A nanobody against the S-protein homolog of Linum tenue

A lysine projects from a strand of the target, an S-protein homolog from Linum tenue, placing a positive charge in a site that also offers valines, leucines and acidic side chains. The structures and binding outcomes described here all come from computation, and none has been measured.

Target sequence: MFLACIVIMNDVVKADSRDGIFPTKKMVMIGNALGGNVQLKAHCKSRDDDLGVRVLGPGQEFHFKFWTSMLFTTVFYCSFEWLGSGGLHWYDVYDDNRDF

Starting nanobody: QVQLQESGGGLVQPGGSLRLSCAASGLISSIIAMSWYRQAPGKERELVATTLVNSNNPQYADSVKGRFTISRDNAKNTVSLQMNSLKPEDTAVYYCNLIAPDGYRNKDYWGQGTQVTVSS

Co-folded model of the target and the binder:
Amino acid sequence: MFLACIVIMNDVVKADSRDGIFPTKKMVMIGNALGGNVQLKAHCKSRDDDLGVRVLGPGQEFHFKFWTSMLFTTVFYCSFEWLGSGGLHWYDVYDDNRDF
Amino acid sequence: QVQLQESGGGLVQPGGSLRLSCAASGLISSIIAMSWYRQAPGKERELVATTLVNSNNPQYADSVKGRFTISRDNAKNTVSLQMNSLKPEDTAVYYCNLIAPDGYRNKDYWGQGTQVTVSS
């Protein structure tokens, strides 16, 4: 099933040296790769955050950034839907245990 | 608070027509997308027709192309679905869906559904 192009990238942010911390920031990019001029409806969430609904035209994309948990517990999951999808399709688009 | 109410469902013979309407109550100032879904007994909800407001380029499921037309009345914040050449396979509960801003993010708004039955 080829509904989206998902790219996970490290976005390393230099911390102020006085803090003594080097934080790690992740970015997830989700693009509509369905073809055929089909719109993609995506709804992304984590345990604590609802990122809202996005509707992507052909070739459109969006991204979101977040700081990783020191306990490796961060998961983002999204529902995807489009004409002919037969309902919602769920993906864990980021999982600390898989993608850190 | 936004609430959606569908109307216009009913019983119709094959080949007949119905016009569904969806009225929004409350403030929806920046509607992004408008859609109609349907769910037949024992089946998953399916997207039937959708349009992005800014592009005004409606799209339809293959099973309804040429028979169904989605339209909008901006003045009344209403969405309609004209259904022509109805078939028994079109029998379902039809739901209106709007996507609009709610603070800093976009949210789904759903109606309660209206029954359409196509039967001899």

Numbering runs sequentially along each chain, without an antibody scheme. Target residues are always identified as such, and all others belong to the binder. Initially, framework Tyr37 hydrogen-bonds to target Lys41 and Glu81, CDR2 meets target Asn37, Gln39 and Val55, and CDR3 touches target Lys41 and the strand from Asp50 to Val53. The starting design is the current lead until a variant outranks it.

1. How does Ile99Lys + Asn106Lys, both in CDR3, compare with the starting design? It ranks far lower. Ile99 originally rests against target Lys41 and Val53, and Asn106 hydrogen-bonds to that valine's backbone. The variant cannot be placed reliably, perhaps because added positive charge suits neither the target's lysine nor its nonpolar valine.

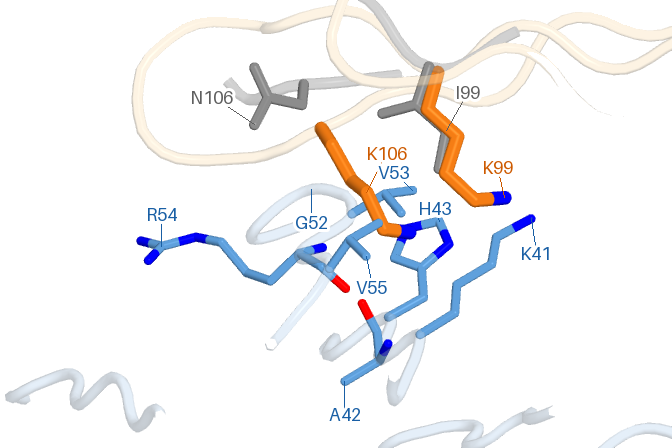
Asn106Lys + Ile99Lys overlaid on the earlier pose near target Lys41 and Val53, with old side chains gray, new ones orange and target residues blue. The close-ups each come from a single predicted structure, whose polar contacts are dashed; the description keeps to bonds found in a majority of the models.

2. What follows from Asn57Asp + Asp108Asn? The variant is expected to be a weaker binder. In the current lead, CDR2 Asn57 grazes target Asn37, and CDR3 Asp108 forms a salt bridge with target Lys41. A neutral amide cannot keep that charge pairing, a possible cause, though the new pose is uncertain.

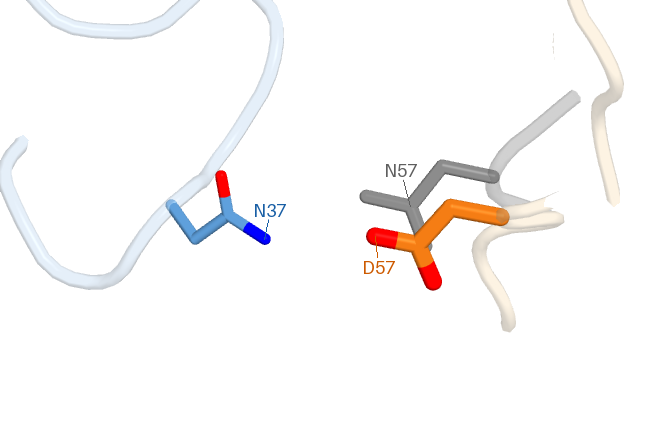
Asn57Asp overlaid on the earlier pose beside target Asn37.

3. Where does Thr50Leu + Lys107Arg rank? It ranks higher and becomes the current lead. In CDR2, Thr50 only brushes target Gln39 and Leu83, whereas the longer leucine packs against that glutamine, which Leu52 now merely grazes. CDR3 position 107 skims target Val53 with either side chain. Better filling at position 50 is plausible, but neither substitution is tested alone.

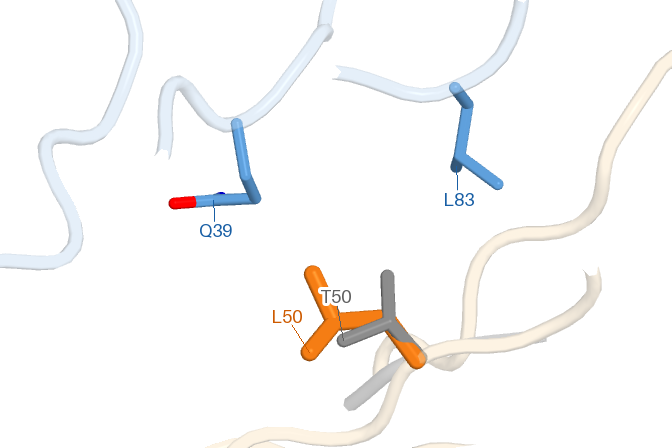
Thr50Leu with target Gln39 and Leu83.

4. How does Leu52Met + Asn97Lys + Ile99Tyr + Arg107Pro fare? It is far inferior by the score, with no dependable pose. Of the replaced residues, Ile99 makes the firm contacts, while Leu52, Asn97 and Arg107 touch the target lightly. A lysine and a bulky ring near target Lys41 may bring repulsion and crowding, and proline may distort CDR3.

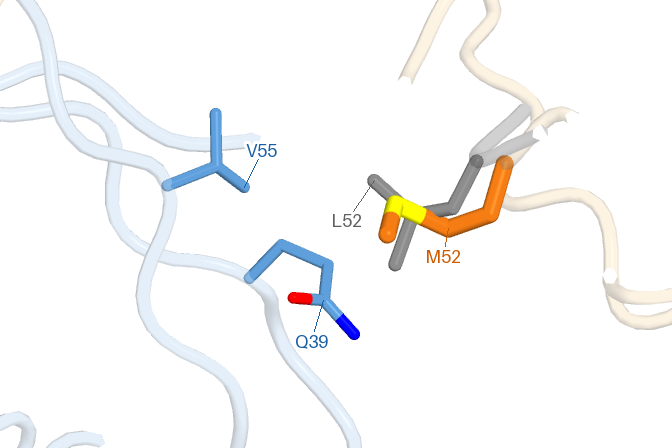
Leu52Met superimposed on the earlier pose near target Gln39 and Val55.

5. What does Leu52Glu + Gln59Leu + Ile99Thr + Asn106Thr do? The design ranks far lower, and its placement is unresolved. CDR2 Gln59 in the current lead hydrogen-bonds to the backbone of target Asn37, which a leucine side chain cannot do. Polar groups at 52 and 99 may also match the target's valines poorly.

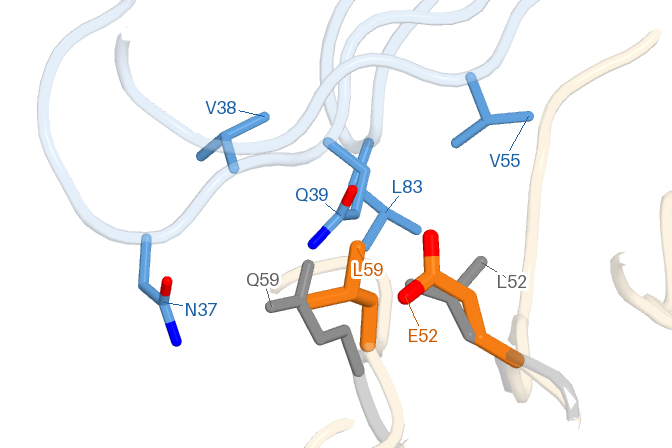
Gln59Leu + Leu52Glu overlaid on the earlier pose near target Asn37, Gln39 and Val55.

6. What is the effect of Ile32Val + Ile99Val? The pair is superior by the score, and both are carried forward. CDR1 position 32 has no steady target contact before or after. The shorter Val99 keeps target Val53 and trades target Lys41 for Val55. Meanwhile, Asn97 gains a hydrogen bond to that lysine, and Leu52 settles back against target Gln39. Trimming position 99 may leave room for a polar partner to reach the lysine.

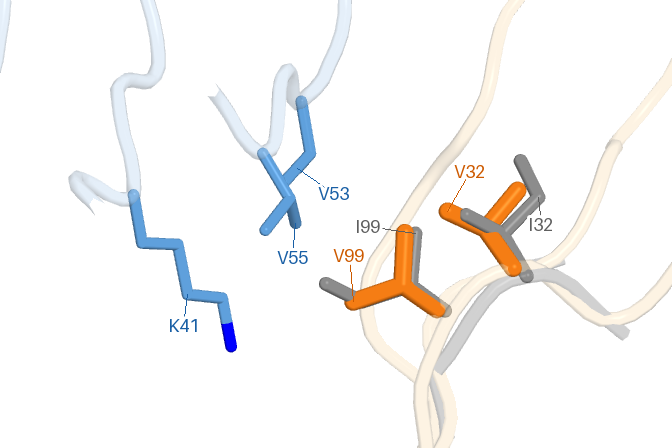
Ile99Val + Ile32Val with target Lys41, Val53 and Val55.

7. How does Ala33Leu + Leu50Ala + Arg107Gly + Asp108Asn compare? A much weaker binder is expected, and no trustworthy pose emerges. Alanine probably gives up Leu50's packing against target Gln39, and asparagine removes the charge facing target Lys41. CDR1 Ala33 and CDR3 Arg107 only skim the target's valines, so their part is harder to judge.

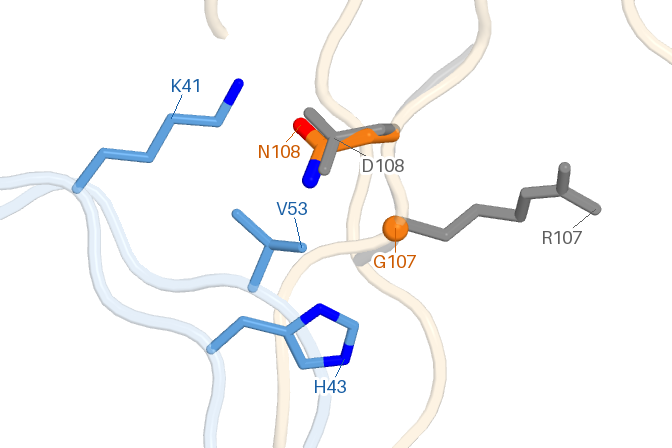
Asp108Asn + Arg107Gly set on the earlier pose near target Lys41, His43 and Val53.

8. What happens with Leu52Trp + Arg105Tyr? It falls far lower in rank. In the current lead, Leu52 meets target Gln39, while CDR3 Arg105 lies along target Asp50, Leu51 and Gly52 and hydrogen-bonds to the aspartate's backbone. Rigid aromatic rings may fit these places poorly, although the variant's pose is too uncertain to tell.

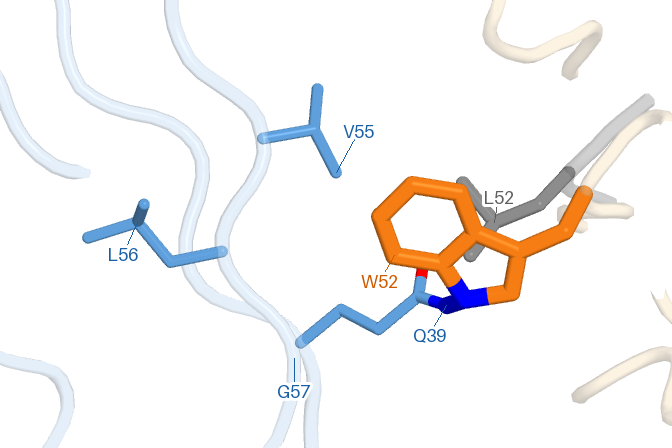
Leu52Trp with target Gln39, Val55, Leu56 and Gly57.

9. Where does Leu50Asn + Asn97Tyr + Val99Leu + Asp108Leu stand? By the score it is far inferior, and it lacks a reliable pose. Asn97 and Asp108, both polar partners of target Lys41, give way to larger, greasier residues, possibly leaving its charge unsatisfied. The packing supplied by Leu50 and Val99 may suffer too.

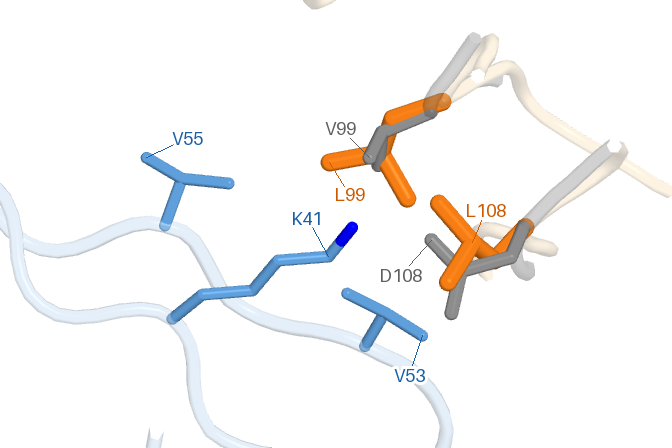
Asp108Leu + Val99Leu overlaid on the earlier pose near target Lys41, Val53 and Val55.

10. What comes of Leu50Tyr + Asp108Trp? This design is expected to be a far weaker binder. Large rings replace the leucine against target Gln39 and the aspartate paired with target Lys41. Crowding and lost charge attraction are reasonable guesses, with no firm pose to confirm them.

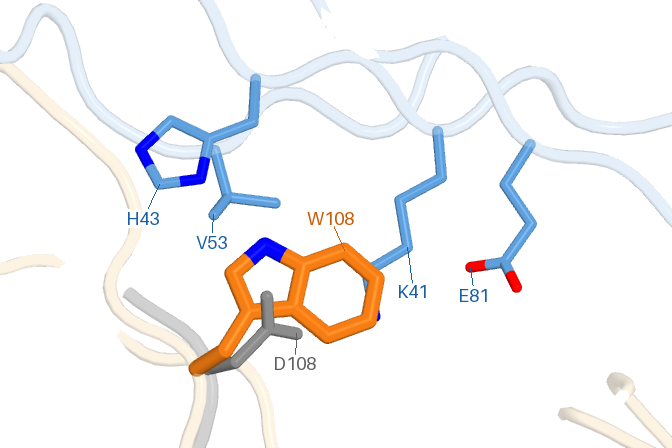
Asp108Trp superimposed on the earlier pose near target Lys41, Val53 and Glu81.

11. How does the CDR3 set Asn97Ser + Val99Phe + Arg105Tyr + Asn106Asp rank? It ranks far lower and cannot be positioned with confidence. Serine may be too short to reach target Lys41, phenylalanine too large beside target Val53, and tyrosine unable to copy Arg105's contacts. Asn106 bonds to target Val53 through its backbone, so that contact says little about aspartate.

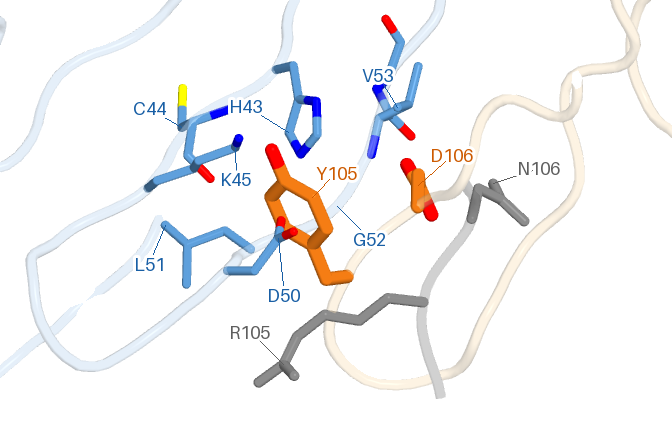
Arg105Tyr + Asn106Asp set on the earlier pose along target Asp50 to Arg54.

12. What does Leu52Ile + Val99Asp yield? The result is far inferior by the score, with an uncertain pose. Position 52, beside target Gln39, stays nonpolar, but position 99 puts a charge where valine contacts target Val53 and Val55. Burying a carboxylate there is probably costly, though this round does not separate the substitutions.

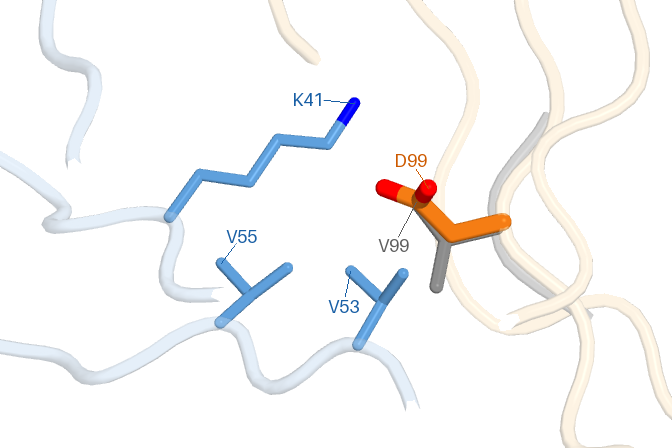
Val99Asp overlaid on the earlier pose near target Lys41, Val53 and Val55.

13. How does Leu52Asn + Asp108Phe perform? It ranks much lower, and its contacts cannot be established. Asparagine offers less nonpolar surface than the leucine resting on target Gln39, and phenylalanine cannot form a salt bridge with target Lys41. Either change could contribute.

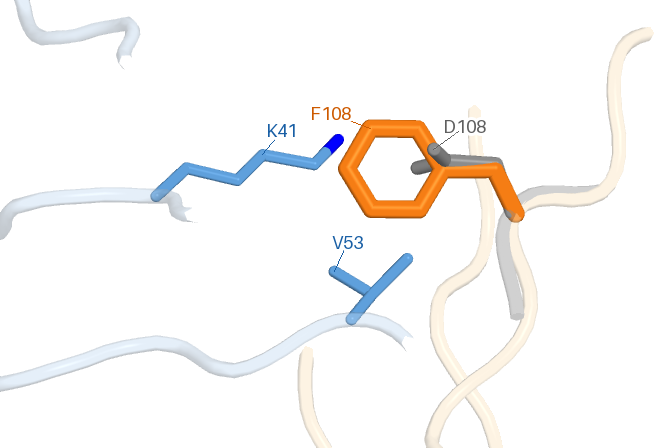
Asp108Phe superimposed on the earlier pose near target Lys41 and Val53.

14. What is the outcome of Arg105Pro + Arg107Lys? The variant is expected to be a much weaker binder. Pro105 still touches target Leu51 but loses the hydrogen bond to target Asp50 and the packing on either side of that leucine. Lys107 loses a faint contact with target Val53. Leu52 and Gln59 gain packing, apparently too little to offset the losses in CDR3.

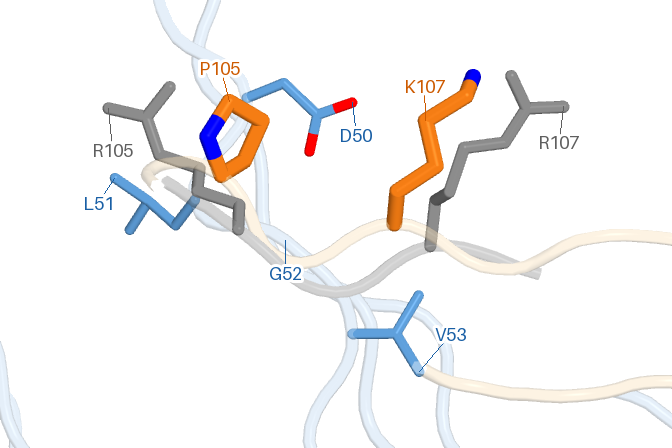
Arg105Pro + Arg107Lys along target Asp50 to Val53.

15. Where does Asn56Asp + Arg105Tyr + Arg107Lys + Asp108Glu place? It is inferior by the score. Glu108 keeps the salt bridge to target Lys41 and adds contact with target Val53, while Asp56 in CDR2 and Lys107 make no steady contact. Tyr105 retains only target Leu51, and Leu52 and Gln59 gain packing as in round 14. Losing Arg105's backbone bond again seems a likely cost.

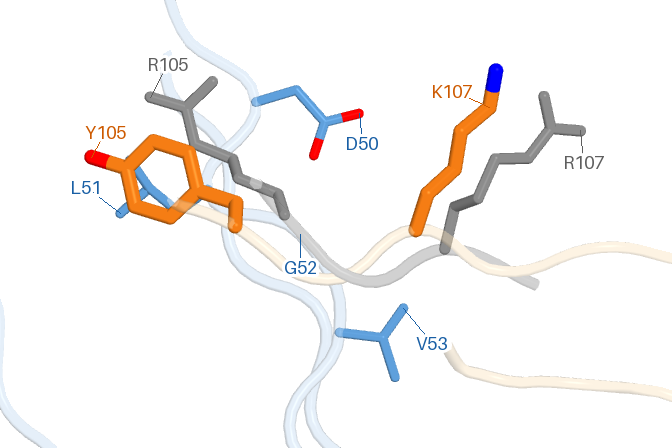
Arg105Tyr + Arg107Lys along target Asp50 to Val53.

16. How does Thr51Arg + Leu52Ile + Tyr104Asp + Asn106His fare? It ranks higher and becomes the current lead. Ile52 extends its packing from target Gln39 to Val55 and Leu56. His106 keeps the backbone pairing with target Val53 and adds contact with target Arg54. Positions 51 and 104, previously without steady contacts, brush target Gln39 and Arg54 respectively. Elsewhere, Ser35 gains a hydrogen bond to target Lys41, and Ala33 and Leu47 gain packing. The broader fit may outweigh the loss of Asp108's salt bridge and of Arg105's packing against target Asp50.

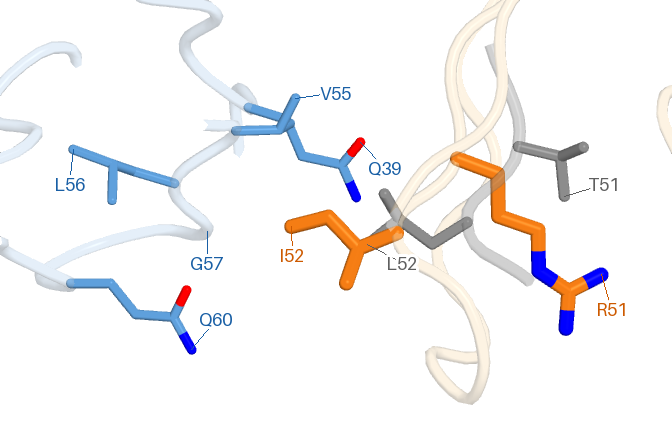
Leu52Ile + Thr51Arg with target Gln39, Val55 and Leu56.

17. What results from Gln59Glu + Arg105Lys? It ranks about level, and the current lead stays. Glu59 keeps glutamine's packing and its bond to the backbone of target Gln39, and positions 50, 52 and 59 add hydrogen bonds to that residue. Positions 57 and 59 lose bonds to target Asn37. Lys105 still meets target Asp50 and Leu51 but lacks the salt bridge Arg105 now makes with target Asp49. Gains and losses may roughly cancel.

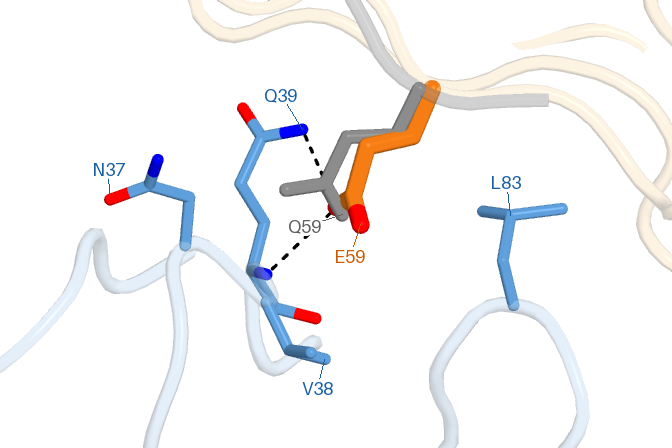
Gln59Glu with target Asn37, Val38, Gln39 and Leu83.

The best design overall comes from round 16 and ranks far higher than the start, with a confidently predicted interface. It carries Ile32Val + Thr50Leu + Thr51Arg + Leu52Ile + Ile99Val + Tyr104Asp + Asn106His + Lys107Arg.

Final sequence: QVQLQESGGGLVQPGGSLRLSCAASGLISSIVAMSWYRQAPGKERELVALRIVNSNNPQYADSVKGRFTISRDNAKNTVSLQMNSLKPEDTAVYYCNLVAPDGDRHRDYWGQGTQVTVSS

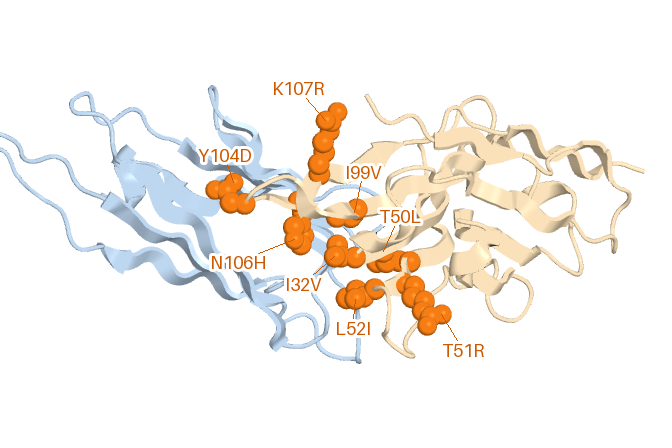
The final complex, with the target pale blue, the binder pale orange and side chains that differ from the start as orange spheres.

The predictions favor polar partners around target Lys41, supplied by Ser35, Tyr37 and Asn97. Nearby, they favor aliphatic side chains: Val99 against target Val53, Ala33 against target Val55, Leu50 and Ile52 over target Gln39 and Val55, and Leu47 along target Glu81 to Leu83. Asn57 and Gln59 provide hydrogen bonds to the target's Asn37 to Gln39 loop. Position 105 appears to need a long, positive side chain that reaches the backbone of target Asp50, while His106 pairs with the backbone of target Val53 and leans on target Arg54.

Because substitutions always come in groups, these preferences are inferences. Every variant replacing Asp108 ranks lower, yet the best design lacks its salt bridge, so that bond may not be the whole explanation. On balance, the predictions favor keeping Asp108 and avoiding charge or bulk at 99, large residues at 97, and proline or tyrosine at 105.